# Supplementary Note: Sequence changes in a helical minibinder against a DEK-C domain

The target was the DEK-C domain-containing protein from Fagaceae, a small helical domain. Its site poses a mixed chemical problem. A greasy patch of leucine, methionine, isoleucine and valine side chains is closely bordered by acidic residues on one side and by lysines and a histidine on another. A binder must bury nonpolar surface while placing charges of the proper sign around it. Structures and binding effects alike are computed here; they are plausible, but none has been measured.

Target sequence: MGLKIQERIEKTVRKILEESDMEKMTEHKIRKQASAELNLDLSDPPFKAFICYVVESFLEQQQQEELE

Starting binder sequence: NKKRKKKVKLSSFSVKHKANKILRKISEKYGVPKEIEDILFDILDELQEIVVKIAVKIINKYPDLSDKEIDKIFKIVEKIFKIIVKILEKIINN

A model of the two together, with the target as the first chain:
């Protein structure tokens, strides 16, 4: 998976996470919305794994901010 | 208060994420077709919405609940989601 594609996916996923109601949002919904926004099929395992990584990175950052 | 609301939103996302990750791995393990995978996630999403809504209503009704008690509520929610995912796995594998 190319670095430019990863950067586009990460930016889009982080934007969706920041704009969404976390109470109602899931990784699956994020992936579907990102797929639509980028006009890319993100259903292959490497894309799903990368999106999972971005989601978990975002959660760690949110938890760190809460401690401060 | 803002900190309590943020904690509840993050906890809600986190417990859903754990279950969704397990279902994704089950789907990959059994080679579930994309159309069926989408249906399974839609079912999980609807069930999770109901359970999270109930948990949040309980937390809002009892404003004196401690962070530890809220954590216990979300541990119960997590257990419910794991049961749902195990049922879905049995359906896929049967």
């Amino acid at each position: 998976m190319g670095l430019k594609i990863q950067e586009r996916i990460e930016k889009t996923v982080r934007k969706i996470l920041e704009e969404s109601d976390m109470e109602k949002m899931t990784e699956h919904k994020i992936r579907k919305q990102a797929s639509a926004e980028l006009n890319l099929d993100l259903s292959d395992p490497p894309f799903k794994a990368f999106i999972c990584y971005v989601v978990e990175s975002f959660l760690e950052q949110q938890q760190q901010e809460e401690l401060e | 208060n803002k900190k309590r609301k943020k904690k509840v939103k993050l906890s809600s996302f986190s417990v859903k994420h754990k279950a969704n990750k397990i279902l994704r791995k089950i789907s990959e393990k059994y080679g579930v077709p994309k159309e069926i995978e989408d249906i399974l996630f839609d079912i999980l999403d609807e069930l999770q919405e109901i359970v999270v809504k109930i948990a949040v209503k309980i937390i809002n009704k009892y404003p004196d609940l401690s962070d530890k008690e809220i954590d216990k509520i979300f541990k119960i929610v997590e257990k419910i989601f794991k049961i749902i995912v195990k049922i879905l796995e049995k359906i896929i594998n049967n």

The 94-residue binder is helical, and its first two helices make the contacts. In the starting model, binder Phe13 filled the greasy patch formed by target Leu17, Met22, Met25, Ile30, Val55 and Leu59. Each trial below altered the best design so far, called the template.

## 1. Lys6→Leu, Asp38→Gly and Asp45→Glu

Together, these changes were predicted to diminish binding greatly, so the template stayed as it was. Lys6, on helix 1, had lain near target Glu66, and Leu6 packed against that acid without offering a charge. On helix 2, Gly38 lost a slight contact with target His28, while Glu45 kept its place by Thr26 and Lys29. Removing the positive charge near Glu66 may have contributed, but the three effects cannot be separated.

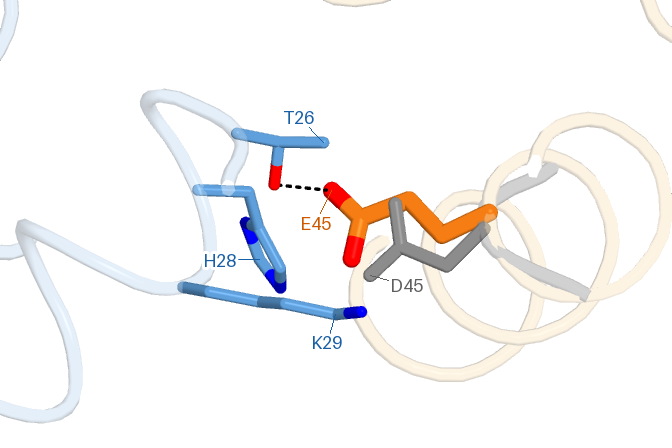
Close-up of the binder change Asp45→Glu, with the old side chain in gray, the new one in orange and target residues Thr26, His28 and Lys29 in blue. Only one of the repeated predictions is pictured each time, with dashes for its possible hydrogen bonds; the text goes by what most predictions agree on, which may be fewer bonds.

## 2. Lys2→Pro, Arg24→Asn and Glu28→Leu

This set was predicted to boost binding, and it became the new template. Pro2 touched nothing on the target, and Leu28 made only slight contact with target Pro45, as Glu28 had. The clearest difference was at helix 1 position 24: Arg24 had paired with target Glu27 but also lay against target Lys48, whereas Asn24 hydrogen-bonded to Lys48. Relief of like charge beside Lys48 is a possible reason, though the trial does not isolate it.

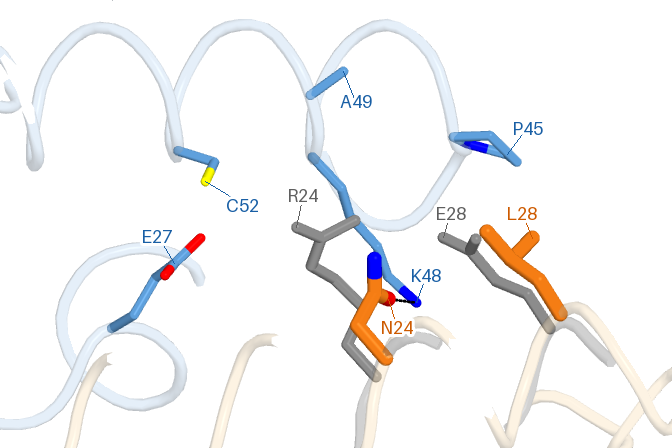
Close-up of the binder changes Arg24→Asn and Glu28→Leu near target residues Glu27, Pro45, Lys48, Ala49 and Cys52.

## 3. Ser12→Asp

The single change was predicted to diminish binding, and the template was kept. Position 12 is on helix 1, at the edge of the site, where both serine and aspartate only grazed target Glu23. The new side chain brought a negative charge close to that glutamate, a likely source of repulsion. In the same model, binder Lys9 lost its salt bridge with target Asp21.

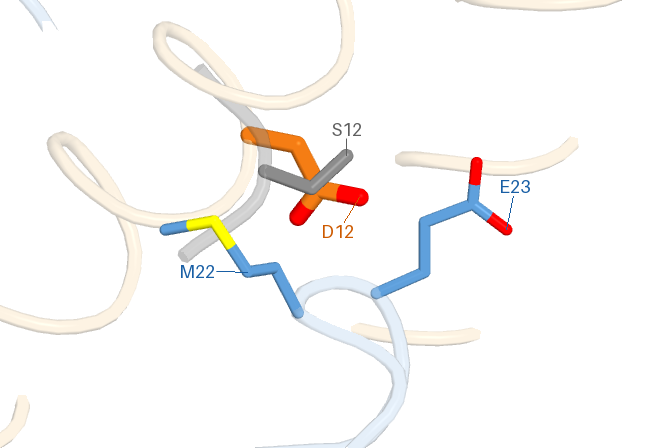
Close-up of the binder change Ser12→Asp near target residues Met22 and Glu23.

## 4. Lys7→Arg, Asn20→Ser and Tyr62→Asn

The three changes were jointly predicted to boost binding and were carried into the template. On helix 1, Arg7 packed against target Glu66, which Lys7 had only approached; an arginine beside an acid is a favorable match. Ser20 kept just a light contact with target Glu27, and loop residue 62 was away from the target before and after. Arg7 offers the most visible explanation, but not a proven one.

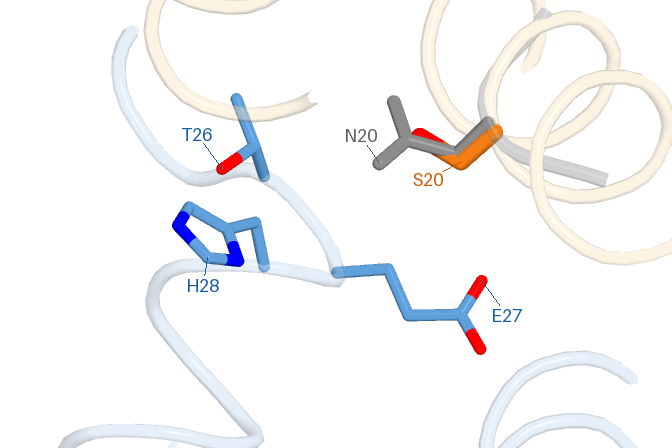
Close-up of the binder change Asn20→Ser near target residues Thr26, Glu27 and His28.

## 5. Lys16→Trp

This change was predicted to diminish binding greatly, leaving the template unaltered. In the middle of helix 1, Lys16 had hydrogen-bonded to the target backbone at Glu23 and Met25 while lying against Thr26. Trp16 kept only the Thr26 packing. A bulky aromatic ring probably could not repay the lost polar contacts in this acidic stretch, and the Lys9 salt bridge with target Asp21 disappeared as well.

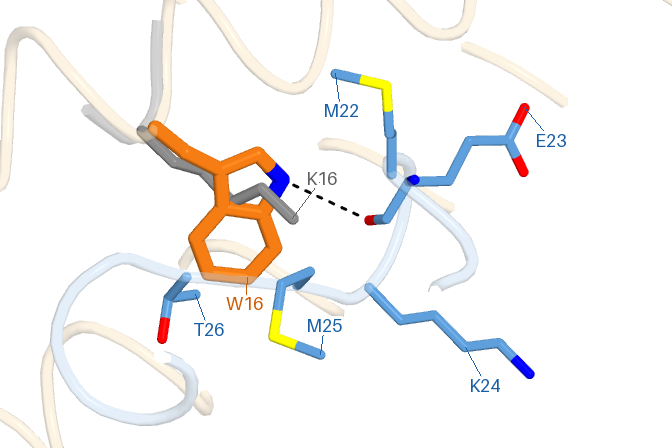
Close-up of the binder change Lys16→Trp near target residues Met22, Glu23, Lys24, Met25 and Thr26.

## 6. Asn24→Phe

Predicted binding was essentially unchanged, and the template was retained. On helix 1, Phe24 packed on target Pro45, Lys48 and Ala49, where Asn24 had made only light contacts. Elsewhere, binder Lys34 lost its salt bridge with target Asp41, and binder Asp38 its hydrogen bond to target His28. The added nonpolar contact may have been offset by these polar losses.

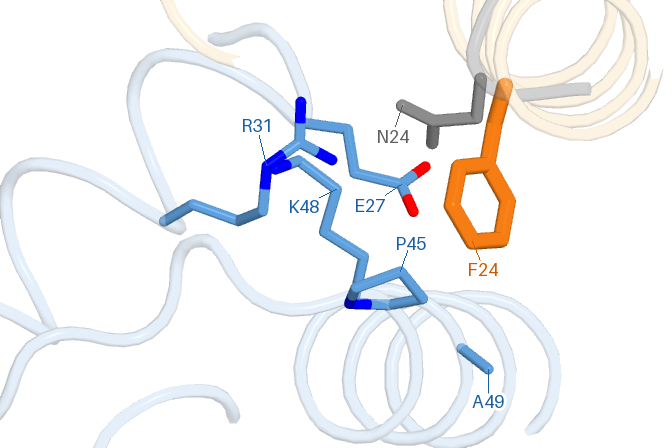
Close-up of the binder change Asn24→Phe near target residues Glu27, Arg31, Pro45, Lys48 and Ala49.

## 7. Phe13→Met

This change left predicted binding about level, so the template did not move. Phe13, on helix 1, was the binder's main plug in the greasy patch. Met13 still packed on target Met22, Met25, Thr26 and Leu59 but gave up Leu17, Ile30 and Val55. Methionine is also large and nonpolar, which may be why the narrower contact was tolerated.

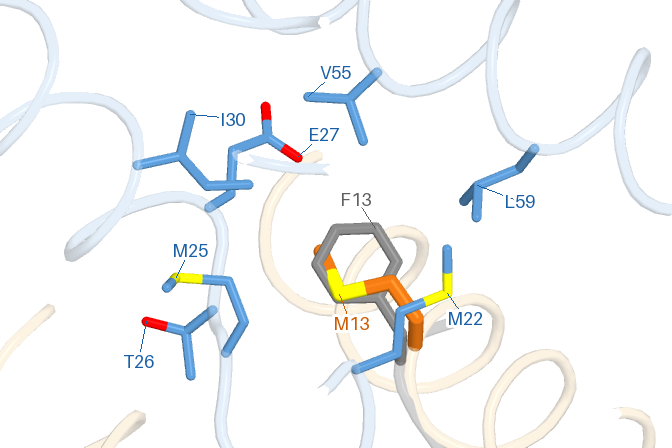
Close-up of the binder change Phe13→Met near target residues Met22, Met25, Thr26, Glu27, Ile30, Val55 and Leu59.

## 8. Arg7→Asp, Lys16→Leu and Asp42→Glu

The combination was predicted to diminish binding greatly and was not carried forward. Asp7 put a negative charge near target Glu66, where Arg7 had packed. Leu16 lost the hydrogen bonds to the target backbone, gaining only contact with Lys24, and on helix 2, Glu42 lost Asp42's hydrogen bond to target His28. Charge repulsion at Glu66 is one probable contributor among several.

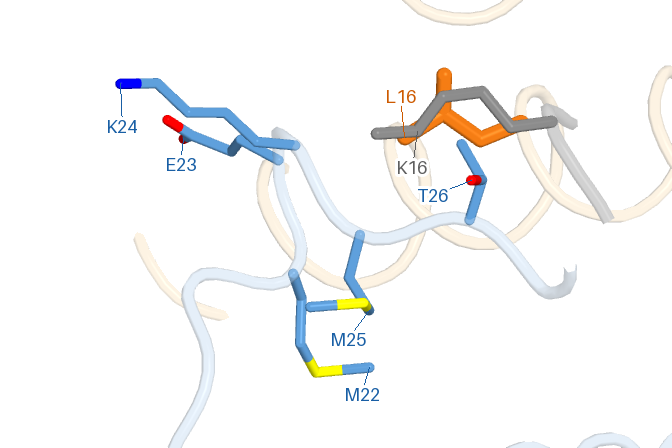
Close-up of the binder change Lys16→Leu near target residues Met22, Glu23, Lys24, Met25 and Thr26.

## 9. Leu10→Ile, Lys16→Arg and Glu37→His

As a set, these were predicted to diminish binding greatly, and the template stood. Ile10 packed on target Gln62, Gln63 and Glu66, more than Leu10 had, and Arg16 kept hydrogen bonds to the target backbone. On helix 2, however, His37 lost Glu37's salt bridge with target Lys48. That lost charge pair is a reasonable suspect, but the contacts do not settle which change mattered most.

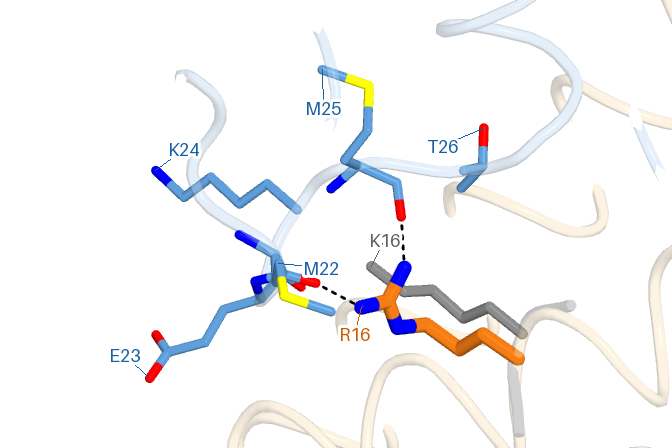
Close-up of the binder change Lys16→Arg near target residues Met22, Glu23, Lys24, Met25 and Thr26.

## 10. Lys9→Pro, Leu10→Asn and His17→Asp

Together these changes were predicted to diminish binding, and the template was unchanged. All three lie on helix 1. Pro9 exchanged a salt bridge with target Asp21 for packing on Met22, and Asn10 hydrogen-bonded to Gln62. His17 had bonded to target Glu27 and Glu56 and packed on Val55 and Leu59; Asp17 merely brushed Glu27. An acid facing two glutamates and a nonpolar surface is a poor match, which may explain part of the loss.

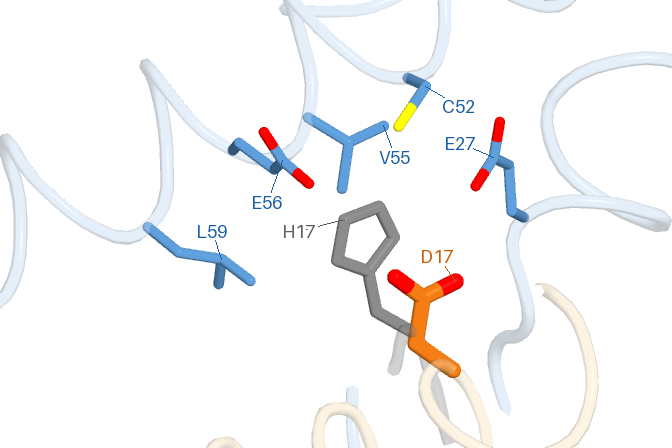
Close-up of the binder change His17→Asp near target residues Glu27, Cys52, Val55, Glu56 and Leu59.

## 11. Asp38→Gln, Asp45→Asn and Gln48→Phe

This helix 2 set was predicted to diminish binding greatly, so the template remained in place. Gln38 lost the hydrogen bond to target His28. Asn45 kept its bond to Thr26 but not the packing on His28, and Phe48 found no lasting contact. Two negative charges were removed near target Lys29 and Lys32, which plausibly weakened the fit, although the changes were not tested apart.

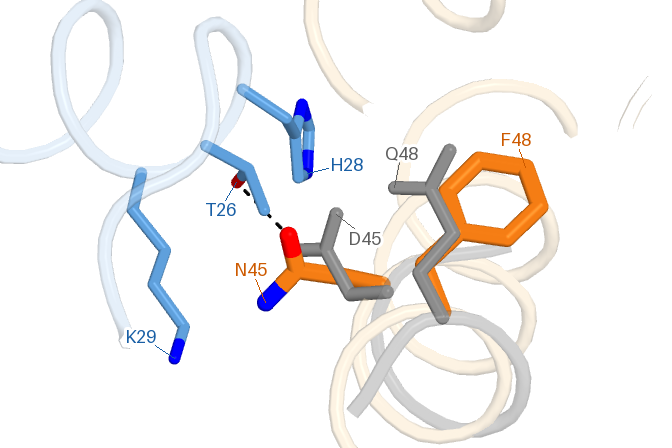
Close-up of the binder changes Asp45→Asn and Gln48→Phe near target residues Thr26, His28 and Lys29.

## 12. Lys9→Ile

Alone, this change was predicted to diminish binding, and the template was kept. Near the start of helix 1, Lys9 had formed a salt bridge with target Asp21. Ile9 packed on Met22 instead, as Pro9 had in Trial 10. The nonpolar contact apparently did not compensate for the lost charge pair. Hydrogen bonds from binder Asp38 and Asp42 to target His28 were also lost.

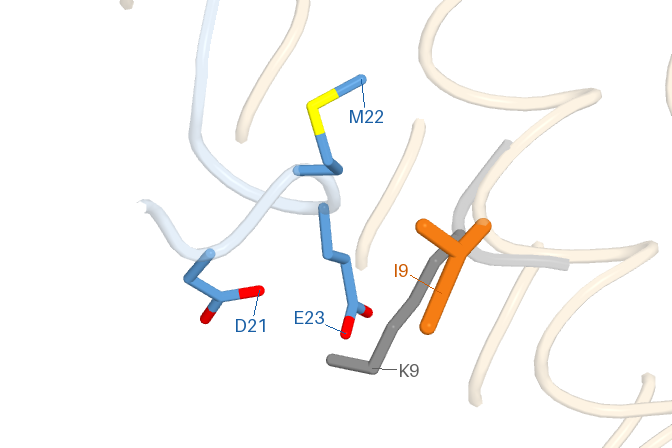
Close-up of the binder change Lys9→Ile near target residues Asp21, Met22 and Glu23.

## 13. Ser12→His, Phe13→Ser and Asp42→His

The trio was predicted to diminish binding greatly, and the template did not change. Ser13 replaced all of Phe13's packing in the greasy patch with one hydrogen bond to the target backbone at Met22. His12 packed on target Glu23, while His42 lost the bond to target His28. The small, polar serine probably left the nonpolar patch poorly covered, though its share of the effect was not isolated.

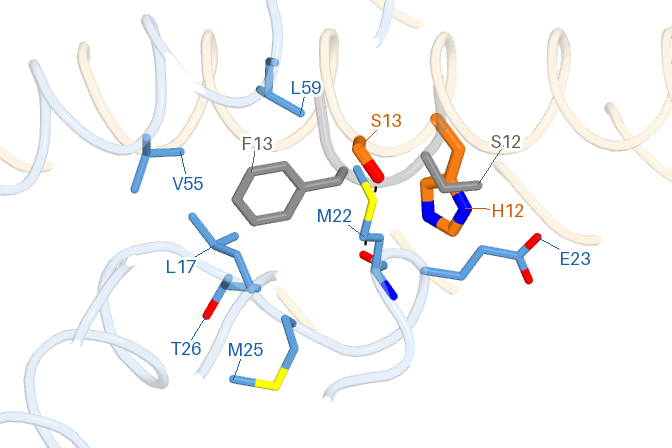
Close-up of the binder changes Phe13→Ser and Ser12→His near target residues Leu17, Met22, Glu23, Met25, Thr26, Val55 and Leu59.

## 14. His17→Phe

This single change was predicted to boost binding and entered the template. At helix 1 position 17, His17 had hydrogen-bonded to target Glu27 and Glu56. Phe17 gave up both bonds but packed on Glu27, Cys52, Val55, Glu56 and Leu59. Its larger nonpolar ring likely suited the surface around Cys52, Val55 and Leu59 better than the polar histidine.

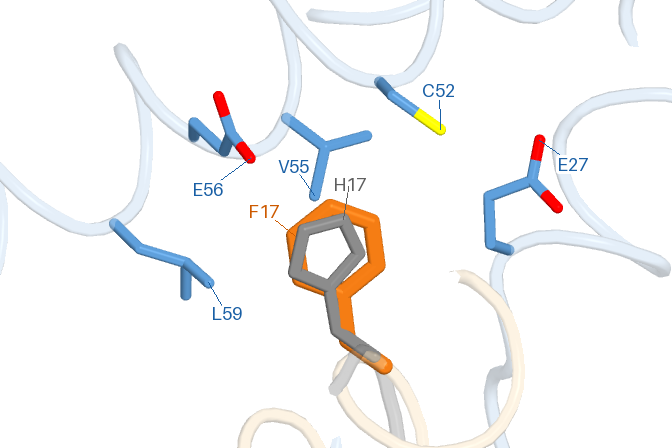
Close-up of the binder change His17→Phe near target residues Glu27, Cys52, Val55, Glu56 and Leu59.

## 15. Lys6→Ala, Phe17→Met and Asn24→Asp

These helix 1 changes were together predicted to diminish binding greatly; the template was retained. Met17 kept Cys52, Val55 and Glu56 but lost contact with target Glu27 and Leu59. Ala6 discarded a positive charge near Glu66, whereas Asp24 gained a salt bridge with Lys48. The reduced coverage by Met17 may have contributed, and the new salt bridge was evidently not enough to compensate.

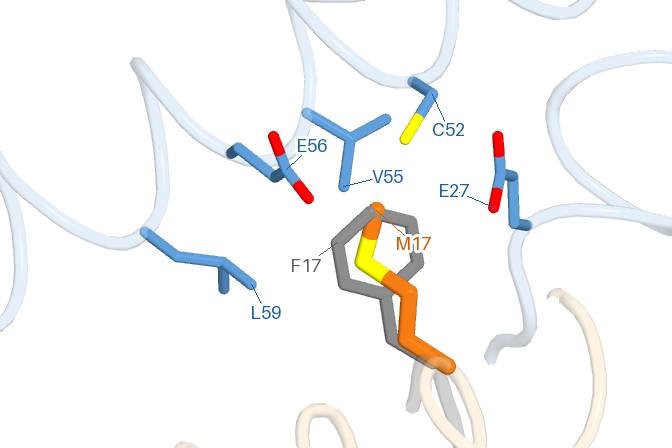
Close-up of the binder change Phe17→Met near target residues Glu27, Cys52, Val55, Glu56 and Leu59.

## 16. Ile36→Glu, Phe41→Leu and Asn93→Lys

Predicted binding was about the same with all three, and the template stayed. On helix 2, Leu41 still packed on target His28, as Phe41 had. Positions 36 and 93 had no lasting target contact before or after. Retained nonpolar contact at position 41 fits the flat result, even though binder Asn24 lost its contacts with target Lys48.

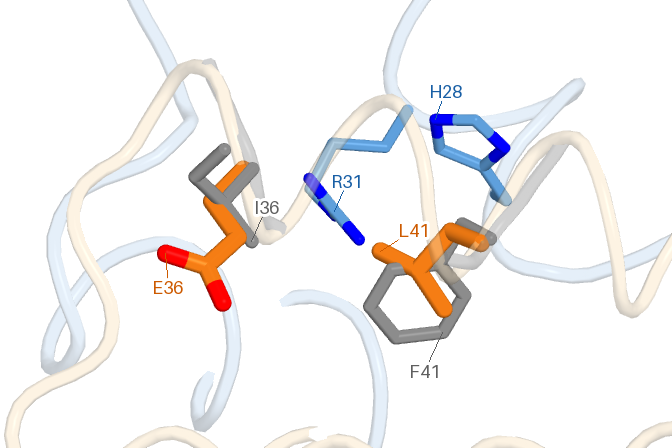
Close-up of the binder changes Phe41→Leu and Ile36→Glu near target residues His28 and Arg31.

## 17. The final design and what this target wants

The best design overall was the one from Trial 14, predicted to bind far better than the start. It combined Lys2→Pro, Lys7→Arg, His17→Phe, Asn20→Ser, Arg24→Asn, Glu28→Leu and Tyr62→Asn.

Final binder sequence: NPKRKKRVKLSSFSVKFKASKILNKISLKYGVPKEIEDILFDILDELQEIVVKIAVKIINKNPDLSDKEIDKIFKIVEKIFKIIVKILEKIINN

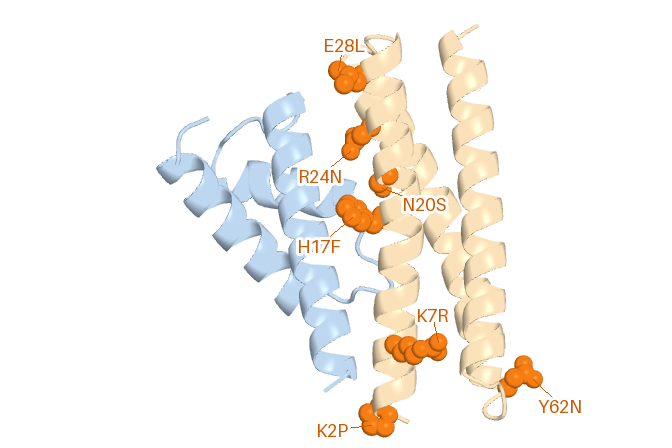
The whole final complex, with the target in pale blue, the binder in pale orange and the side chains that differ from the start as orange spheres.

The predictions favor a nonpolar core on helix 1. Position 13 calls for a large nonpolar side chain: phenylalanine and methionine ranked alike, while serine appeared only in a much weaker set. Position 17 favors phenylalanine over histidine; aspartate and methionine there fell in weaker combinations.

Around that core, charge should complement the target. Lysine at position 9 is favored for its salt bridge with target Asp21, since isoleucine alone was weaker. Lysine at position 16 is also favored: tryptophan alone was much weaker, and leucine and arginine occurred only in much weaker sets. Aspartate at position 12, beside target Glu23, is best avoided. Arginine at position 7 looks suitable near target Glu66, but that rests on grouped changes.

On helix 2, the predictions lean toward keeping the acids at positions 37, 38, 42 and 45 near target Lys48, His28, Lys29 and Lys32. Every replacement there belonged to a much weaker set, so no single position is proven. Position 24 is less decisive: asparagine came in with a stronger set, and phenylalanine matched it.